User: The target is the bacterial CRISPR-associated endoribonuclease Cas2: MLHLVAYDIADAKRLRLVAKTCEDFGVRVEYSVFECDLPPERFEGFWNELNRIINKDEDSLLAYRICGECVKKTRSSGTVVRPEKAMLYIL
The starting design is a 69-residue minibinder: PPESDLEEILRVQLKENITLIVYREGNAAYLDLIEYDKDGRPEIVIEAVGPLEKIMNIAEKVIKEILSQ

This is the structural model for those sequences.
């Protein structure tokens, strides 16, 4: 089951925590937008974790469930959002 | 919800709207290059994760590169 998850966070530390959580559950497609392909039970756990991190007065979360037919109609143009110079993962 | 285990260990403002922050969590570290928009909202535009020593070396290189501009 695919969701598009977008966020706008007002604090640098909360932003780091939201991004860290999203990296565990999806693939980044923009600076603050992830595609999350998860079973419904796992998505609910992920959503609950995000809601524990944010400040609901200053931050926003948005999730769109993308139906199978709608996924087929997805279009993209330009480059992937992740900055080329800084995409260095050291495990 | 527990408190975050992330410890901020470095914060350097490099330009008016550009700040580099390093967080540590155990043996790992996160490097965030933050760009603030005109409304003061942060965006992570460069990130790295890895062992603390390697992240601090990367931070030094990024700081030098940005300050040379």
């Amino acid at each position: 089951m695919l969701h598009l998850v977008a966020y706008d966070i007002a604090d640098a530390k909360r932003l780091r925590l939201v991004a860290k959580t999203c990296e565990d559950f999806g693939v980044r497609v923009e600076y603050s937008v992830f595609e999350c392909d998860l079973p419904p039970e796992r998505f609910e756990g992920f959503w609950n974790e995000l809601n524990r991190i944010i400040n609901k007065d200053e931050d926003s979360l948005l999730a769109y469930r993308i139906c199978g037919e709608c996924v087929k109609k997805t279009r993209s143009s330009g480059t992937v959002v992740r900055p080329e110079k800084a995409m260095l993962y050291i495990l | 919800p527990p408190e975050s285990d992330l410890e901020e260990i470095l914060r350097v403002q490099l330009k008016e709207n550009i700040t580099l922050i390093v967080y540590r969590e155990g043996n790992a570290a996160y490097l965030d290059l933050i760009e603030y928009d005109k409304d003061g909202r942060p965006e992570i535009v460069i990130e790295a994760v890895g062992p603390l020593e390697k992240i601090m070396n990367i931070a030094e290189k990024v700081i030098k590169e940005i300050l040379s501009q």
How does it sit?

Advisor: It lays its strands against a target helix. The binder's Leu6, Tyr23, Tyr30 and Ile44 surround target Arg16, while its Asp32 and Glu47 form salt bridges with that arginine. Binder Glu25 pairs with target Lys20, binder Arg41 pairs with target Asp8, and binder Glu43 and Val45 rest against target Tyr31. These structures and all the binding effects that follow are predictions, not measurements.

User: What does E43S do in the first round?

Advisor: It scores about level with the start, which remains the current lead. Serine gives up glutamate's contact with target Tyr31 and only grazes target Leu15. Binder Glu47 gains contacts with target Met87 and Leu88, which may compensate.

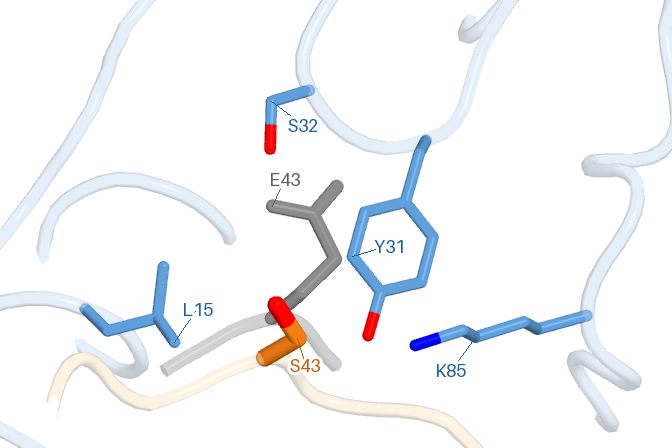
E43S, with the old side chain gray, the new one orange, and target Leu15, Tyr31, Ser32 and Lys85 blue. Throughout, dashed lines are the polar contacts of just the one model drawn; a bond that most other predictions lack is treated as absent in the text.

User: And E43Q at the same position?

Advisor: The modelled interaction gets stronger, and this becomes the current lead. Glutamine lies against target Tyr31 as glutamate does, so the benefit may come from dropping the charge while keeping the reach that serine lacks.

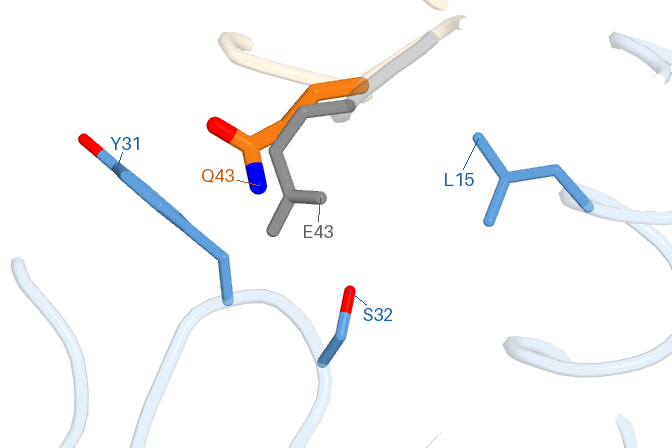
E43Q beside target Leu15, Tyr31 and Ser32.

User: What about Y23W, on the second strand?

Advisor: It scores above the current lead and is kept. Tryptophan retains tyrosine's contacts with target Lys13 and Arg16 and also reaches Ala12, so its broader ring probably covers the helix better. Nearby, binder Pro42 lets go of target Ala12, and binder Leu6 settles against target Lys13.

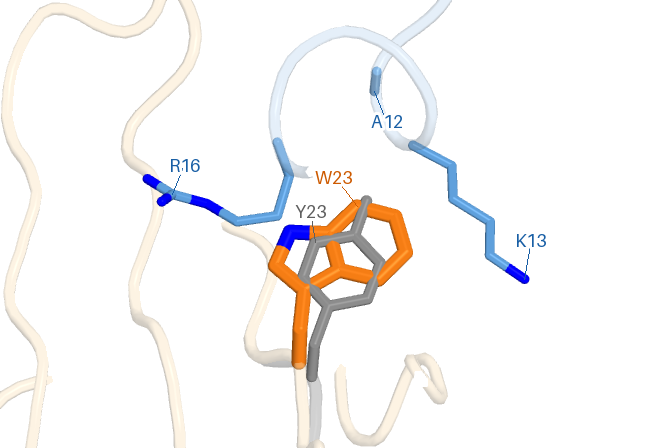
Y23W with target Ala12, Lys13 and Arg16.

User: How does I58R fare, in the binder's helix?

Advisor: It makes little difference and is not kept. Either side chain lies against target Leu91, with arginine's hydrocarbon stem perhaps standing in for isoleucine.

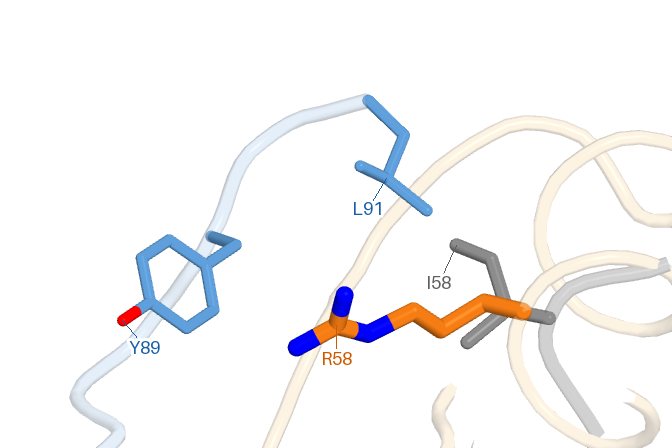
I58R near target Tyr89 and Leu91.

User: What happens with R41K, on the fourth strand?

Advisor: The modelled interaction gets weaker, so arginine stays. Lysine preserves the salt bridge to target Asp8, but loses the hydrogen bonds to the backbone of target Asp8 and Glu58, and the contact with target Ala10. Charge alone seems insufficient here, where arginine's forked tip can serve several partners at once.

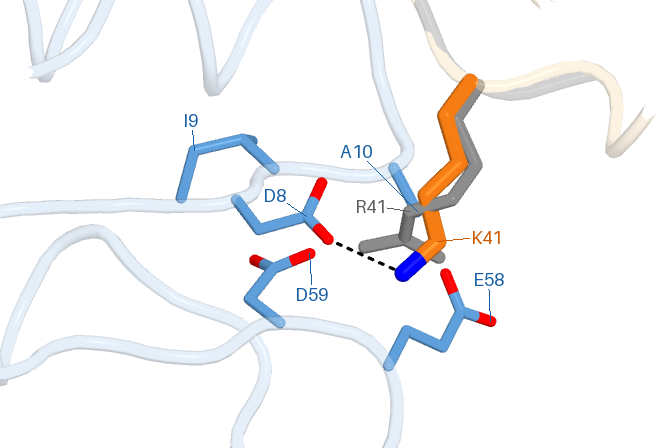
R41K among target Asp8, Ala10 and Glu58.

User: And Y30I, on the third strand?

Advisor: It scores about the same, and the current lead keeps tyrosine. The ring touches target Arg16 and Lys20, whereas isoleucine reaches only Arg16, suggesting that this Lys20 contact adds little.

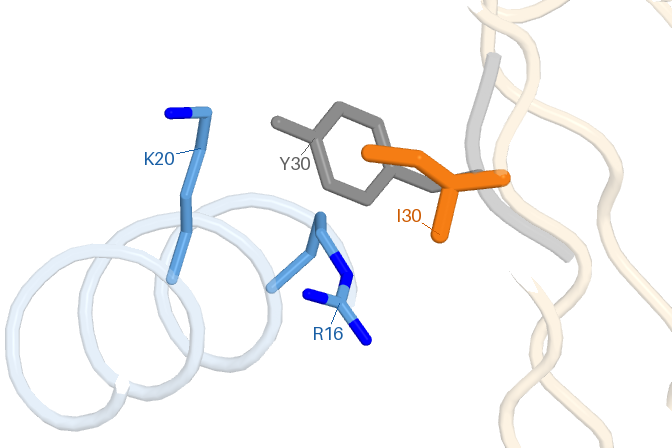
Y30I with target Arg16 and Lys20.

User: What comes of combining E16P/W23Y/E25D/V49I?

Advisor: The combination scores below the current lead and is dropped. Returning to Tyr23 gives up the ring's contact with target Ala12, although binder Pro42 regains its own. Binder Asp25 still pairs with target Lys20, position 16 has no stable contact either way, and Ile49, like valine, only skims the target's C-terminal end. Losing tryptophan is a likely contributor, given the Y23W round, but the other substitutions may matter too.

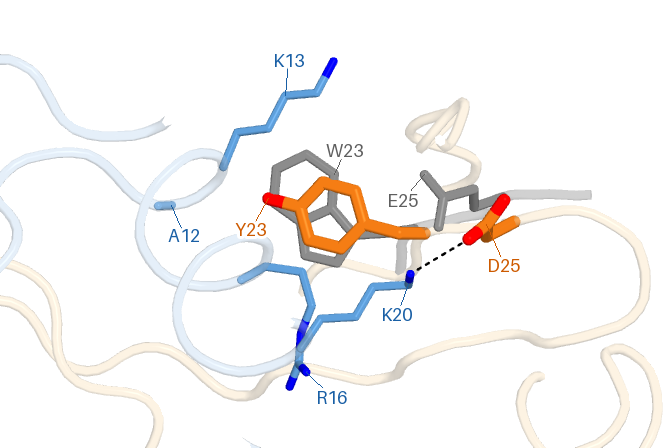
W23Y/E25D with target Ala12, Lys13, Arg16 and Lys20.

User: And V45I/I46Q/E47S/P51T?

Advisor: This set scores above the current lead and replaces it. Binder Ile45 keeps valine's contact with target Tyr31, position 46 stays unengaged, and Thr51 loses proline's faint touch on target Leu91.

The contacts change most at binder position 47. Glutamate bridges to target Arg16 and Arg28 and touches Met87, but also sits near the target's negatively charged Glu23. Serine merely brushes Arg16 and Glu23. Relief from repulsion may outweigh the lost bridges, or the larger Ile45 may fit better, but no substitution can be credited individually.

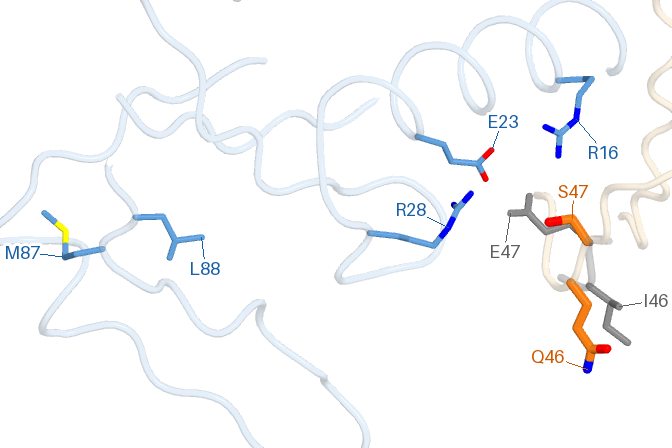
I46Q/E47S near target Arg16, Glu23, Arg28, Met87 and Leu88.

User: What does E3L do, in the N-terminal loop?

Advisor: The modelled interaction is essentially unchanged, and the substitution is left behind. Glutamate has no lasting partner, and leucine only grazes target Arg52, probably burying too little surface to matter.

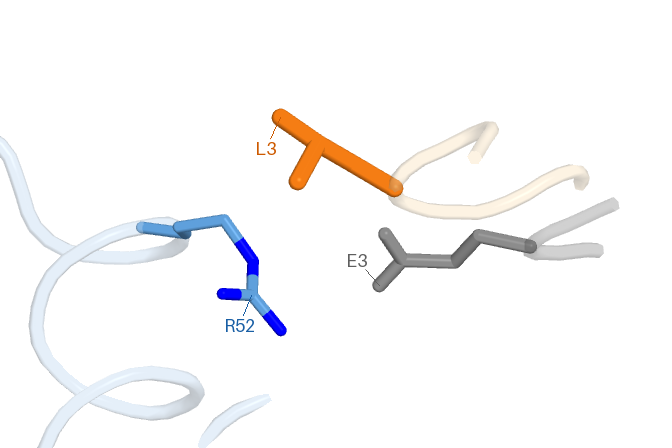
E3L near target Arg52, with the old binder laid onto the new pose.

User: And L6E, in the same loop?

Advisor: It scores far below the current lead, so leucine stays. Glutamate keeps the backbone hydrogen bond to target Lys13 and still touches Arg16 and Leu17, but no longer nestles against Lys13. New contacts from binder Val49 and Ile58 to target Leu91 do not rescue it. Despite the positive residues nearby, this site seems to need a nonpolar group against Leu17 and the hydrocarbon stems of lysine and arginine.

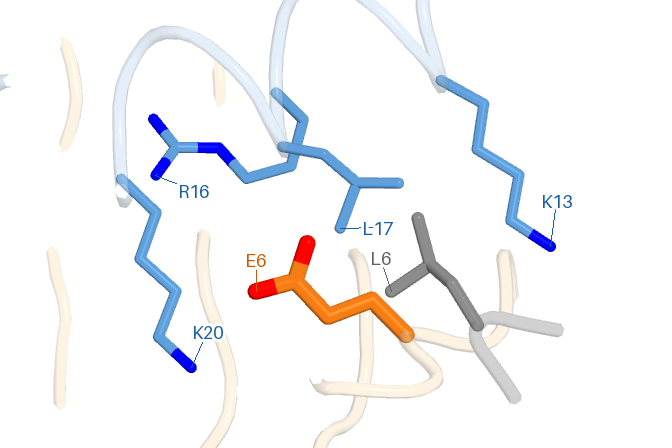
L6E with target Lys13, Arg16, Leu17 and Lys20.

User: How about D32N, on the third strand?

Advisor: The modelled interaction gets much weaker, and aspartate is retained. Binder Asp32 forms a salt bridge with target Arg16, and asparagine has a similar shape without the charge. Losing that pairing is the likely cause, but the variant cannot be placed reliably on the target, so its contacts are unknown.

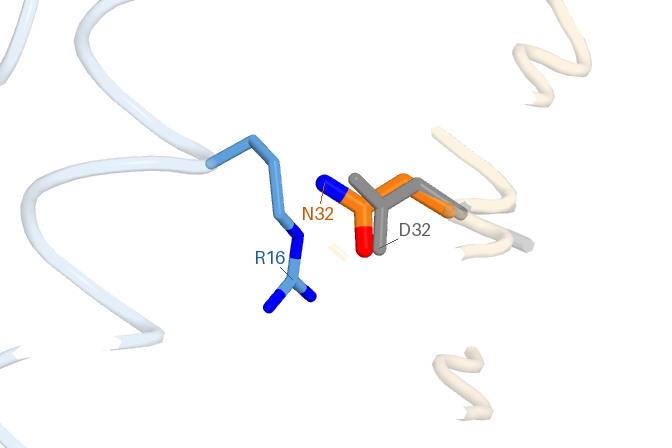
D32N beside target Arg16, with the variant laid onto the earlier design's pose.

User: What about S68A, at the end of the binder's helix?

Advisor: It roughly ties with the current lead and is not adopted. Neither residue holds a contact with the target. The pose shifts and binder Val49 meets target Leu88, with no evident benefit.

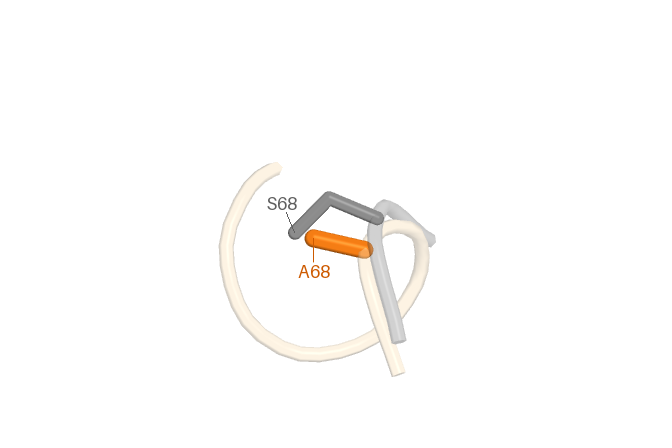
S68A, with the old binder laid onto the new pose and no target residue close enough to draw.

User: How does I58R behave on the current lead?

Advisor: Again it scores about level, and isoleucine stays. Here binder Ile58 has no stable contact, while arginine reaches target Leu91. Binder Ala48 also meets target Tyr89 and Leu91, and binder Val49 forms a backbone hydrogen bond with Tyr89. The contacts do not explain why these additions bring no gain.

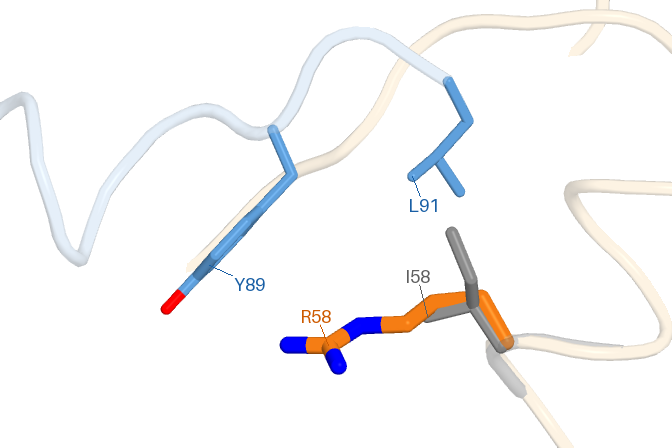
I58R near target Tyr89 and Leu91, with the old binder laid onto the new pose.

User: What does a round with S4E/E16P/T51P/N57E give?

Advisor: The modelled interaction holds steady, and none of these is carried forward. Binder positions 4, 16 and 57 lack lasting contacts before and after, while Pro51 gains one with target Leu91. Hydrogen bonds also appear from binder Glu3 to target Lys13 and from binder Ser47 to target Met87, apparently adding little overall.

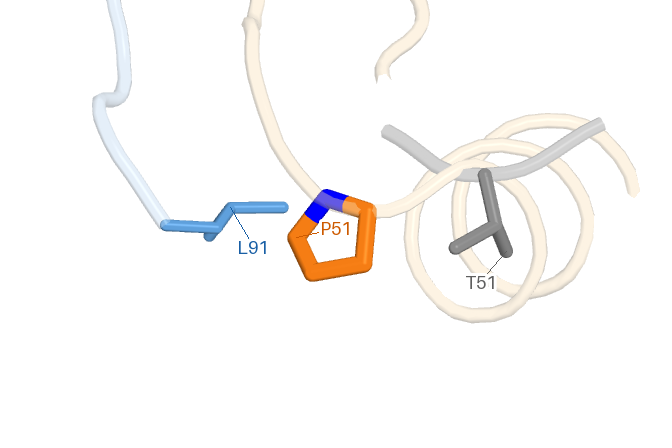
T51P beside target Leu91.

User: And E16P/S47G/N57E/I66V?

Advisor: This scores on a par with the current lead, which stays. Glycine removes serine's light touch on target Arg16 and Glu23, and the other positions make no stable contact in either form. The serine side chain therefore looks dispensable.

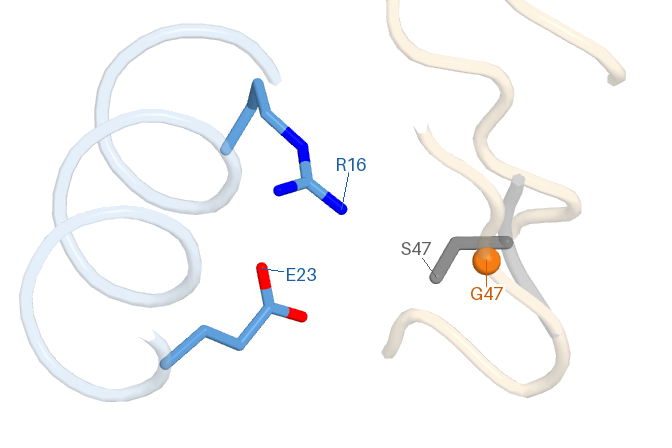
S47G near target Arg16 and Glu23.

User: What happens with Y30F?

Advisor: There is no appreciable change, so tyrosine remains. Phenylalanine lies against target Arg16 and Lys20 just as tyrosine does, suggesting that the hydroxyl contributes little.

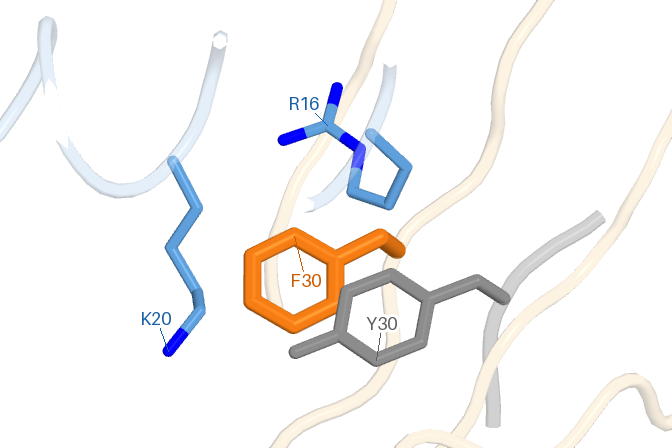
Y30F with target Arg16 and Lys20.

User: Which design comes out best overall?

Advisor: The one carrying Y23W/E43Q/V45I/I46Q/E47S/P51T scores far above the start, and its interface is predicted with confidence.
Its sequence is: PPESDLEEILRVQLKENITLIVWREGNAAYLDLIEYDKDGRPQIIQSAVGTLEKIMNIAEKVIKEILSQ

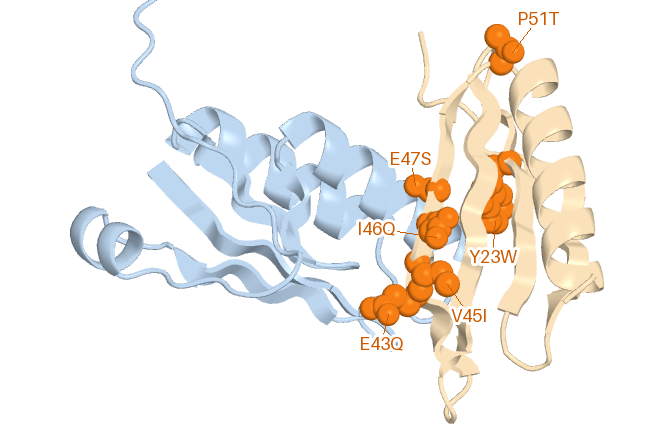
The whole final complex, with the target pale blue, the binder pale orange, and side chains that differ from the start as orange spheres.

User: So what does this target want from a binder?

Advisor: The predictions favor an interface built around target Arg16, with binder Asp32 answering its charge and binder Leu6, Trp23, Tyr30 and Ile44 enclosing it. The clearest preferences are for an acid at position 32 and a nonpolar side chain at 6. Position 23 benefits from a large aromatic ring, while 30 accepts tyrosine, phenylalanine or isoleucine.

Along the binder's fourth strand, they favor Arg41 for bonding to target Asp8 and the neighboring backbone, and a long, neutral Gln43 against target Tyr31. The best design also has binder Ile45 on that tyrosine, Pro42 against target Ala10, Asp11 and Leu15, and Glu25 paired with target Lys20, though none is tested alone. A small, neutral residue at binder position 47 may suit the spot near target Glu23.

The changes to avoid are neutralizing binder Asp32, putting an acid in place of Leu6, and trading Arg41 for lysine. Extra contacts with the target's C-terminal end bring no clear predicted gain.